# Editing a nanobody against a PABC domain-containing protein

A single phenylalanine was the only aromatic residue in the largely helical site studied here, on a PABC domain-containing protein from Euteleostomi. The binder was a 112-residue nanobody. All structures and effects on binding came from computational prediction, and none was measured.

Target sequence: MIRGPEQHLGAQLQAPMHLAGVHVQGQDPLSASMLAAAPPQEQKQMPGERLFPLIQNMQPTLAGKITGMLLELDNSELLHMLESPESLHSKVDEAVAVLQDQCAQEAVAYMH

Starting nanobody: EVQLVESGGGLVQAGGSLRLSCVASGIITDSYFLAWYRQPPGNERDWVATIWREFTFYADSVKGRFTVSRDNAKNTLYLQMNSLEPEDTATYYCWDEDRDIWGQGTLVTVSS

Modelled complex:
């Protein structure tokens, strides 16, 4: 029970700029212009802080690993996932499959 | 086998600050997803914050008030809690997602 899924939907993130537009997850909307204006490190932090709680709701025990994998995508894909629940679900499922395959490969190698 | 031990909890008045520590008995590096969770009395355990590499993620209820950080040389995860509110009263736990291990918890009580 201590390790039960954490079902926290209302994750709060702050954007460095107040830009009018689509509200996602109770934070200022993230736009391509905001990302382009941000320093390189923040270009991953800004989408990451918005994606993490959404991913956590889907995969509570793998949220960190999945977020790390998805943050390697380019900015347009990151923004699309924030706008499209279907796109996000698809990418999360792909990431889970990759993680499961890596576990299976490690198990096989260990058996040798 | 790595163990996590939280400390720094206590009684504090609303508006006050506390810093929690979570000491790992083994090596932690930037590649680890480390988190703080909290369990208010009689309630479920809620996610508070996660740190991975240079990225930090926060629950909406603590954004702007809490800061997660780590000191790899000391194998220690920190949670700086400012502007504390009675609703922050809980037992705080640290979690290592990569190893799937939890600490024993440290109690924070915020009085009005």
């Amino acid at each position: 029970m201590i390790r039960g899924p954490e079902q926290h939907l209302g994750a709060q993130l702050q954007a460095p700029m107040h830009l009018a537009g689509v509200h996602v997850q109770g934070q200022d909307p993230l736009s391509a212009s905001m990302l382009a204006a941000a320093p390189p490190q923040e270009q991953k932090q800004m989408p990451g802080e918005r994606l993490f709680p959404l991913i956590q709701n889907m995969q509570p025990t793998l949220a960190g690993k999945i977020t790390g994998m998805l943050l390697e995508l380019d900015n347009s894909e990151l923004l699309h996932m924030l706008e499209s629940p279907e796109s996000l679900h698809s990418k999360v499922d792909e990431a889970v499959a990759v993680l499961q395959d890596q576990c299976a490969q490690e198990a096989v190698a260990y058996m040798h | 086998e790595v163990q996590l031990v939280e400390s720094g909890g206590g009684l504090v008045q609303a508006g006050g600050s506390l810093r929690l520590s979570c000491v790992a008995s083994g090596i932690i590096t930037d590649s680890y997803f480390l988190a703080w969770y909290r369990q208010p009395p009689g309630n479920e355990r809620d996610w508070v914050a996660t740190i991975w590499r240079e990225f930090t993620f926060y629950a909406d209820s603590v954004k702007g008030r809490f800061t997660v950080s780590r000191d790899n040389a000391k194998n220690t995860l920190y949670l700086q809690m400012n502007s504390l509110e009675p609703e922050d009263t809980a037992t705080y736990y640290c979690w290592d997602e990569d190893r799937d291990i939890w600490g024993q918890g440290t109690l924070v009580t915020v009085s009005s």

Residues are numbered sequentially along each chain, without an antibody numbering scheme. At the start, the binder's Trp47, Thr50 and Phe57 surrounded that phenylalanine, target Phe52, and its framework Tyr37 hydrogen-bonded to target Gln56. The binder's CDR2 loop lay near target Lys44 and Gln45, while CDR1 and CDR3 met the stretch from target Thr61 to Lys65.

A script chose the edits, all of them in the binder. Each round was built on and compared with the reference, meaning the best design up to that point.

## 1. Phe57→Ile + Asp100→Gln

Phe57, in CDR2, rested against target Gly48, Glu49, Phe52 and Thr67, while Asp100, in CDR3, had no lasting contact. Together the edits were predicted to weaken binding greatly. The binder shifted, with Ile57 retaining only target Glu49 and Phe52, and Gln100 hydrogen-bonding to the backbone of target Thr61. A ring may cover the flat surface at a helical glycine better than a branched chain, though neither edit was tested alone.

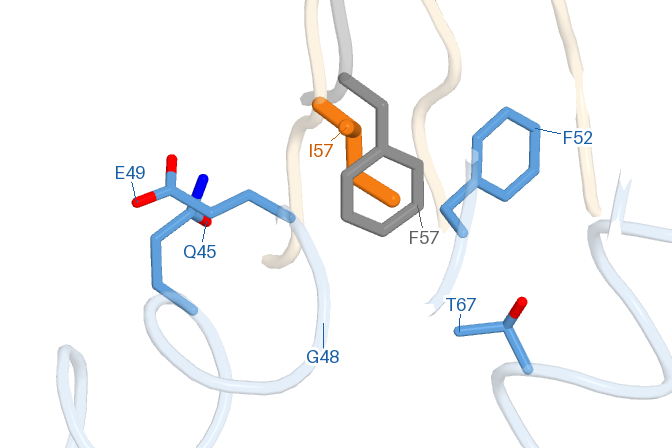
Phe57→Ile near target Gly48, Glu49, Phe52 and Thr67, with the old side chain gray, the new one orange and target residues blue. These views use one predicted model apiece and draw its polar contacts as dashes; some don't hold up in repeat predictions, and the text doesn't count them.

## 2. Thr56→Arg

Thr56, in CDR2, formed a backbone hydrogen bond with target Gln45. The modelled interface improved, and this variant became the reference. Arg56 kept the same bond, the binder moved, and its Glu54 lost touch with target Gln41. No new contact explained the gain.

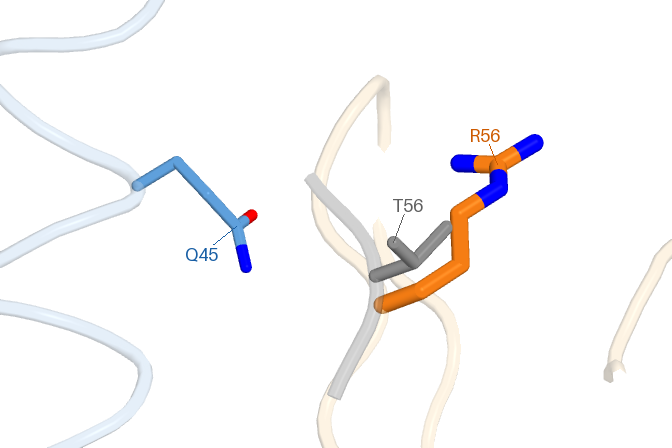
Thr56→Arg beside target Gln45.

## 3. Arg56→Gly + Glu97→Tyr

Arg56 carried the backbone bond to target Gln45. Glu97, in CDR3, lay against target Thr61, Leu62 and Gly64 and hydrogen-bonded to the backbone of Gly64 and Lys65. Predicted binding weakened drastically, and the binder could no longer be placed reliably. Glycine may have loosened CDR2, and tyrosine cannot reproduce a carboxylate's hydrogen bonds, so either edit could have been responsible.

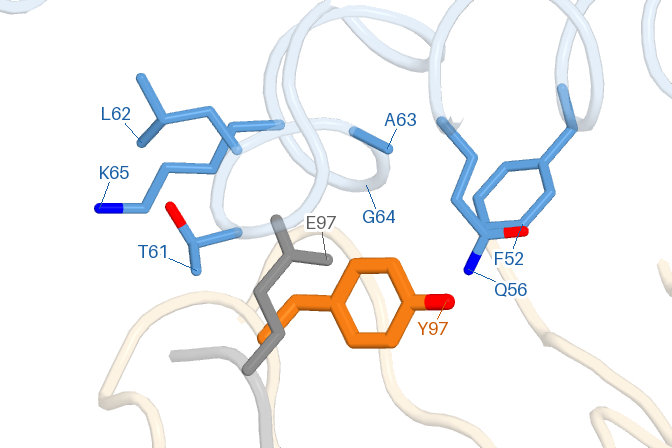
Glu97→Tyr near target Thr61, Leu62, Gly64 and Lys65.

## 4. Phe33→Leu

Phe33, in CDR1, covered target Gly64 and Lys65. With leucine there, the modelled interface deteriorated sharply. No dependable binding orientation emerged. Glycine leaves the surface of a helix open, and a flat ring probably fills that space in a way that leucine, although also hydrophobic, cannot.

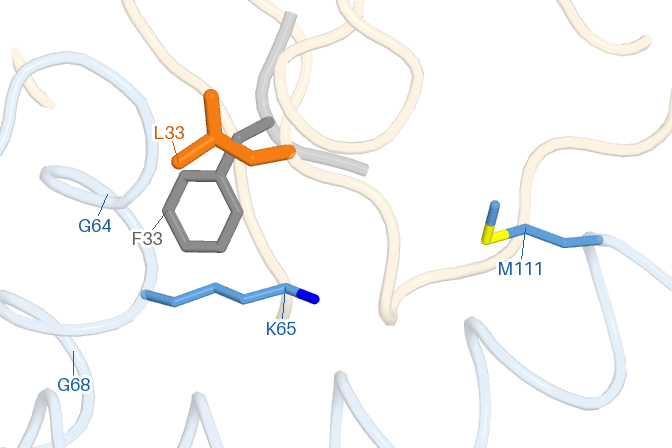
Phe33→Leu near target Gly64, Lys65 and Gly68.

## 5. Glu97→Ser

This round changed only Glu97, which touched target Thr61, Leu62 and Gly64 and bonded to the backbone of Gly64 and Lys65. Serine was predicted to weaken binding severely, leaving the binder's position uncertain. Those two target residues sit in the first turn of a helix, where free backbone NH groups suit a negative charge. Serine presumably lacked both the reach and the charge to cap them.

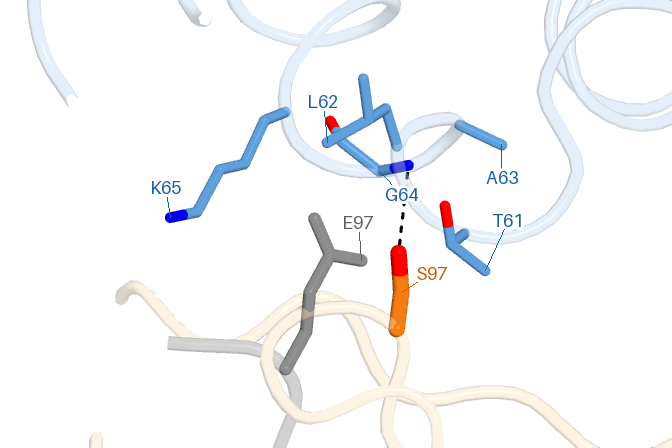
Glu97→Ser beside the target segment from Thr61 to Lys65.

## 6. Ser31→Asp + Trp95→Tyr

Ser31, in CDR1, made no regular contact, and Trp95, in CDR3, leaned on target Thr61. The modelled interface deteriorated greatly. Yet Tyr95 still reached Thr61 and Asp31 stayed clear of the target, so the contacts did not account for the loss. The smaller ring may have given less support to the target loop or to CDR3 itself.

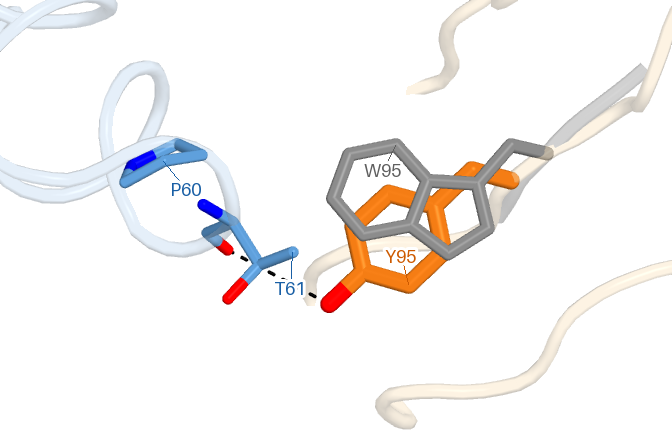
Trp95→Tyr near target Pro60 and Thr61.

## 7. Phe33→Thr + Trp95→Gln

Phe33 lay over target Gly64 and Lys65, and Trp95 against target Thr61. Replacing both was predicted to weaken binding by a wide margin. Thr33 only grazed its former partners, and Gln95 held no lasting contact. As the binder shifted, its Phe55 lost target Gln45 and its Glu97 no longer rested on Gly64. A new salt bridge from binder Asp98 to target Lys65, and a contact from binder Phe57 to target Leu71, apparently could not offset the lost aromatic surface.

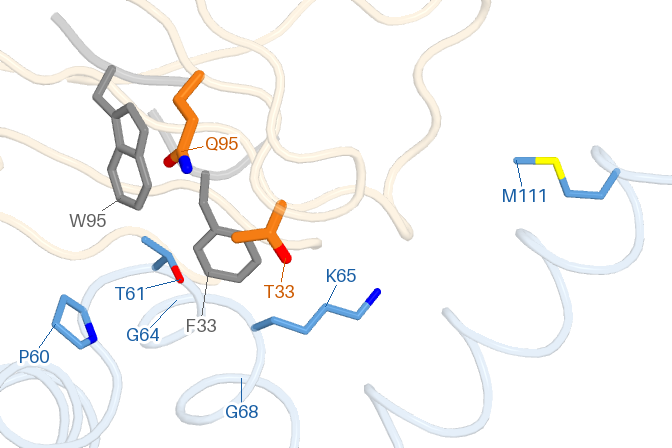
Phe33→Thr + Trp95→Gln near target Pro60, Thr61, Gly64 and Lys65.

## 8. Ser31→Asp + Phe55→Leu

Ser31 had no stable partner, while Phe55, in CDR2, contacted target Lys44, Gln45 and Leu71. This pair was predicted to strengthen binding, and both edits entered the reference. Leu55 kept Lys44 and Gln45 but not Leu71, and Asp31 remained unengaged. Binder Phe33 also lost target Lys65, and Glu97 lost Thr61, so the contacts offered no clear reason for the gain. Since Asp31 was tolerated here, Trp95→Tyr was the likelier cause of the loss in round 6.

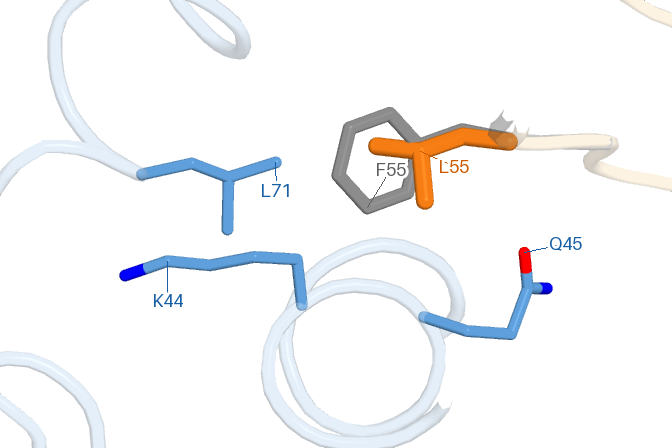
Phe55→Leu near target Lys44, Gln45 and Leu71, with the old binder superposed on the new pose.

## 9. Phe33→Tyr + Arg56→Lys

Phe33 now touched only target Gly64, and Arg56 held its backbone bond to target Gln45. The modelled interface was essentially unchanged in quality, so neither edit was kept. In a shifted pose, Tyr33 reached Gly64 and Lys65, Lys56 preserved the bond, and binder Glu97 regained target Thr61. Retaining a ring at 33 and a long basic chain at 56 was probably sufficient.

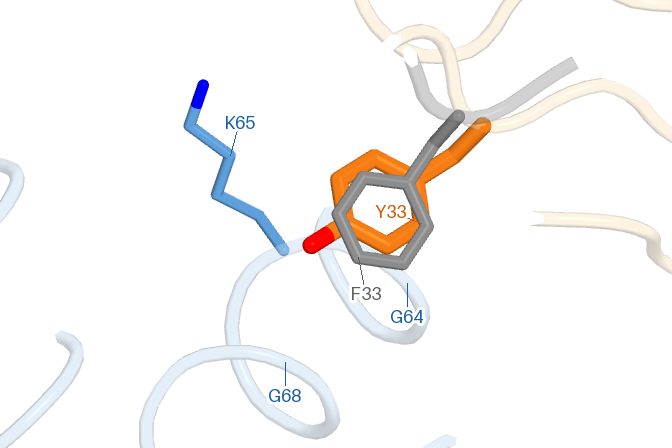
Phe33→Tyr near target Gly64, Lys65 and Gly68.

## 10. Trp52→Phe + Leu55→Val

In CDR2, Trp52 sat on target Gly68 and Leu55 against target Lys44 and Gln45. A steep deterioration of the modelled interface followed, with no trustworthy placement of the binder. Both edits shrank side chains in one loop, which may have left it fitting too loosely, but their effects could not be separated.

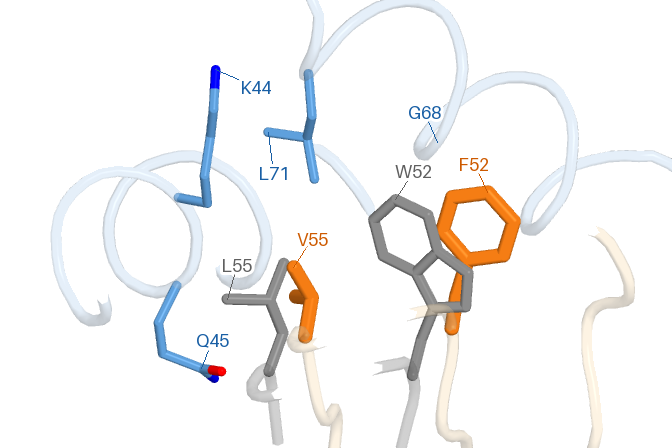
Trp52→Phe + Leu55→Val near target Lys44, Gln45, Gly68 and Leu71.

## 11. Thr50→Val

Thr50, in CDR2, bordered target Phe52. Predicted binding stayed about the same, and the reference kept threonine. Val50 made the same contact, and binder Trp47 additionally touched target Pro53. The two side chains are nearly identical in shape, which suggested that the hydroxyl mattered little here.

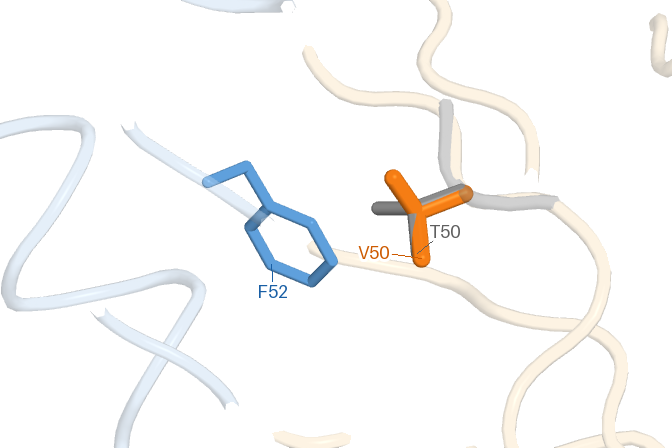
Thr50→Val beside target Phe52.

## 12. Leu55→Val + Glu97→Arg

Leu55 met target Lys44 and Gln45, while Glu97 touched target Leu62 and Gly64 and bonded to the backbone of Gly64 and Lys65. The combination was predicted to weaken binding heavily. The binder found no well-defined position. Arginine donates hydrogen bonds and brings a positive charge, a likely mismatch for exposed backbone NH groups, although Val55 may also have contributed.

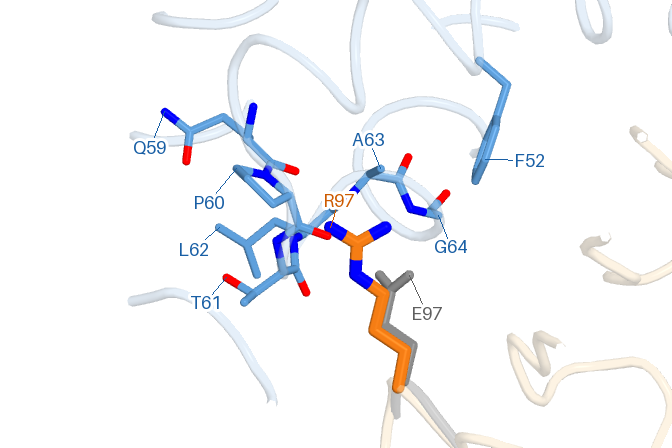
Glu97→Arg near target Thr61, Leu62 and Gly64, with the variant superposed on the earlier design's pose.

## 13. Glu97→Arg + Asp98→Leu

Glu97 capped the target backbone at Gly64 and Lys65, and its CDR3 neighbour Asp98 only brushed Lys65. The modelled interface deteriorated profoundly, and no credible arrangement of the complex remained. The edits removed both acids from beside a target lysine. Losing the glutamate had been enough in round 5, so the role of Leu98 stayed unresolved.

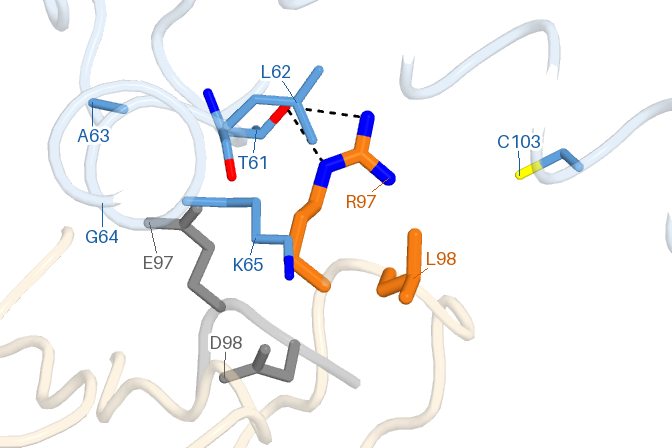
Glu97→Arg + Asp98→Leu beside the target segment from Thr61 to Lys65.

## 14. Phe33→Trp + Asp100→Asn

Phe33 rested on target Gly64, whereas Asp100 had no persistent contact. The modelled interface improved, and both edits were carried forward. Trp33 spanned target Phe52, Gly64 and Thr67, while Asn100 remained unengaged. Binder Glu97 recovered target Thr61, and Phe57 gave up Thr67. The larger ring plausibly helped by bridging two target helices, though an effect of removing the charge at 100 could not be excluded.

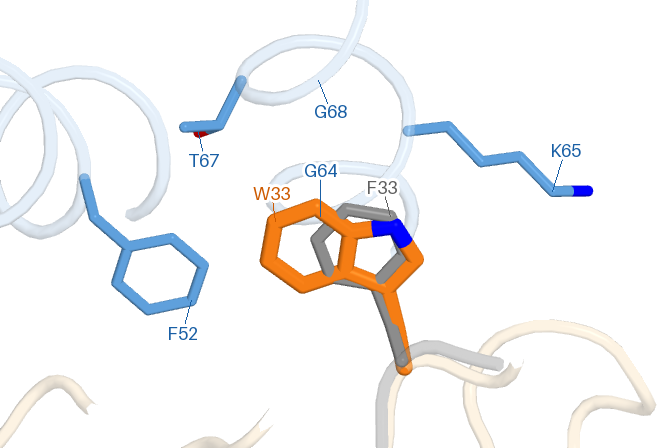
Phe33→Trp near target Phe52, Gly64 and Thr67.

## 15. Trp52→Tyr

The binder's Trp52 lay against target Gly68. Tyrosine made little difference to predicted binding and was not adopted. Tyr52 had no consistent contact, and binder Trp33 lost touch with target Phe52. The Gly68 contact thus seemed dispensable, casting some suspicion on Val55 in round 10, although phenylalanine need not behave like tyrosine.

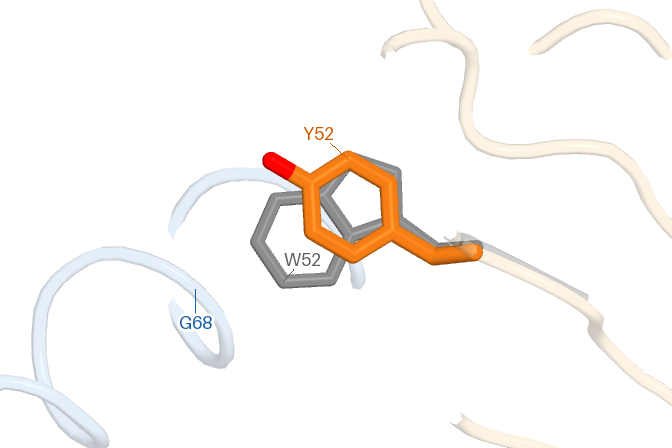
Trp52→Tyr beside target Gly68.

## 16. Trp33→Phe + Leu55→Phe

Trp33 contacted target Phe52, Gly64 and Thr67, and Leu55 contacted target Lys44 and Gln45. Restoring both original phenylalanines was predicted to weaken binding. Phe33 covered only Gly64 and Lys65, while Phe55 added target Leu71 and binder Phe57 regained target Thr67. Because Asp31 and Asn100 stayed in place, the result suggested that Trp33, Leu55 or both had contributed to the earlier gains.

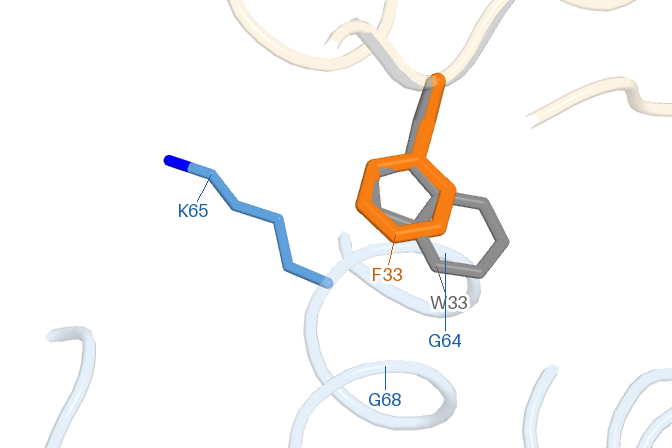
Trp33→Phe near target Gly64, Lys65 and Gly68, with the old binder superposed on the new pose.

## 17. Leu55→Ser + Arg56→Val

Leu55 lay along target Lys44 and Gln45, and Arg56 made the backbone bond to Gln45. The modelled interface deteriorated substantially. Ser55 hydrogen-bonded to target Gln45 and Glu49, but Val56 had no stable contact. The binder moved, its Trp52 trading target Gly68 for Gln45, Gly48 and Leu71. Binder Tyr37 lost its bond to target Gln56, and Trp47 left target Phe52. The new polar contacts probably could not compensate for disturbing the framework's hold.

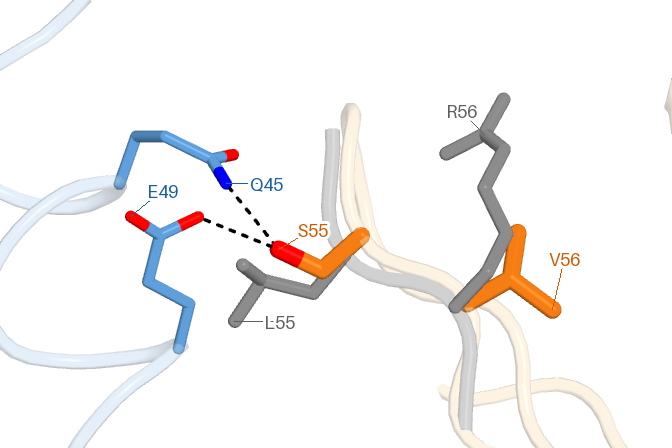
Leu55→Ser + Arg56→Val near target Gln45 and Glu49, with the old binder superposed on the new pose.

## The best design

The best design came from round 14 and carried Ser31→Asp + Phe33→Trp + Phe55→Leu + Thr56→Arg + Asp100→Asn. Its interface was modelled with confidence, and it was predicted to bind far more strongly than the starting nanobody.

Final sequence: EVQLVESGGGLVQAGGSLRLSCVASGIITDDYWLAWYRQPPGNERDWVATIWRELRFYADSVKGRFTVSRDNAKNTLYLQMNSLEPEDTATYYCWDEDRNIWGQGTLVTVSS

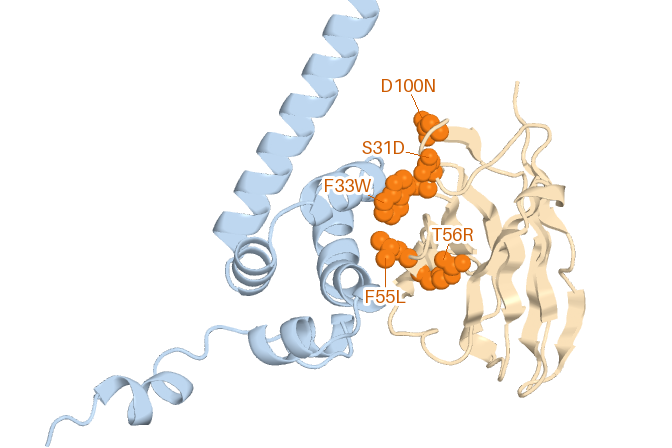
The whole final complex, with the target pale blue, the binder pale orange and side chains that differ from the start as orange spheres.

## What the predictions favor for this target

The predictions favored a glutamate at binder position 97, capping the helix at target Gly64 and Lys65, and an aromatic ring at 33 over Gly64. Tryptophan served there in the best design, also reaching target Phe52 and Thr67. Even alone, serine at 97 or leucine at 33 greatly weakened predicted binding.

Around target Phe52, the best design kept Trp47, Phe57 and a small branched residue at 50, where threonine and valine were equivalent. It also kept Trp95 against target Thr61. Beside target Lys44 and Gln45, the predictions favored leucine at 55 and arginine, or possibly lysine, at 56. Position 52 accepted tryptophan or tyrosine, and neither 31 nor 100 engaged the target in this design. Binder Tyr37 bonded to target Gln56, and binder Asp60 touched target Val24 and bonded to the backbone of Gly26, but neither these nor Trp47 was edited.

Above all, the predictions argued against replacing Glu97 or removing the ring at 33. With less certainty, since the evidence came from paired edits, they also disfavored smaller side chains at 57 and 95, valine or serine at 55, and glycine or valine at 56.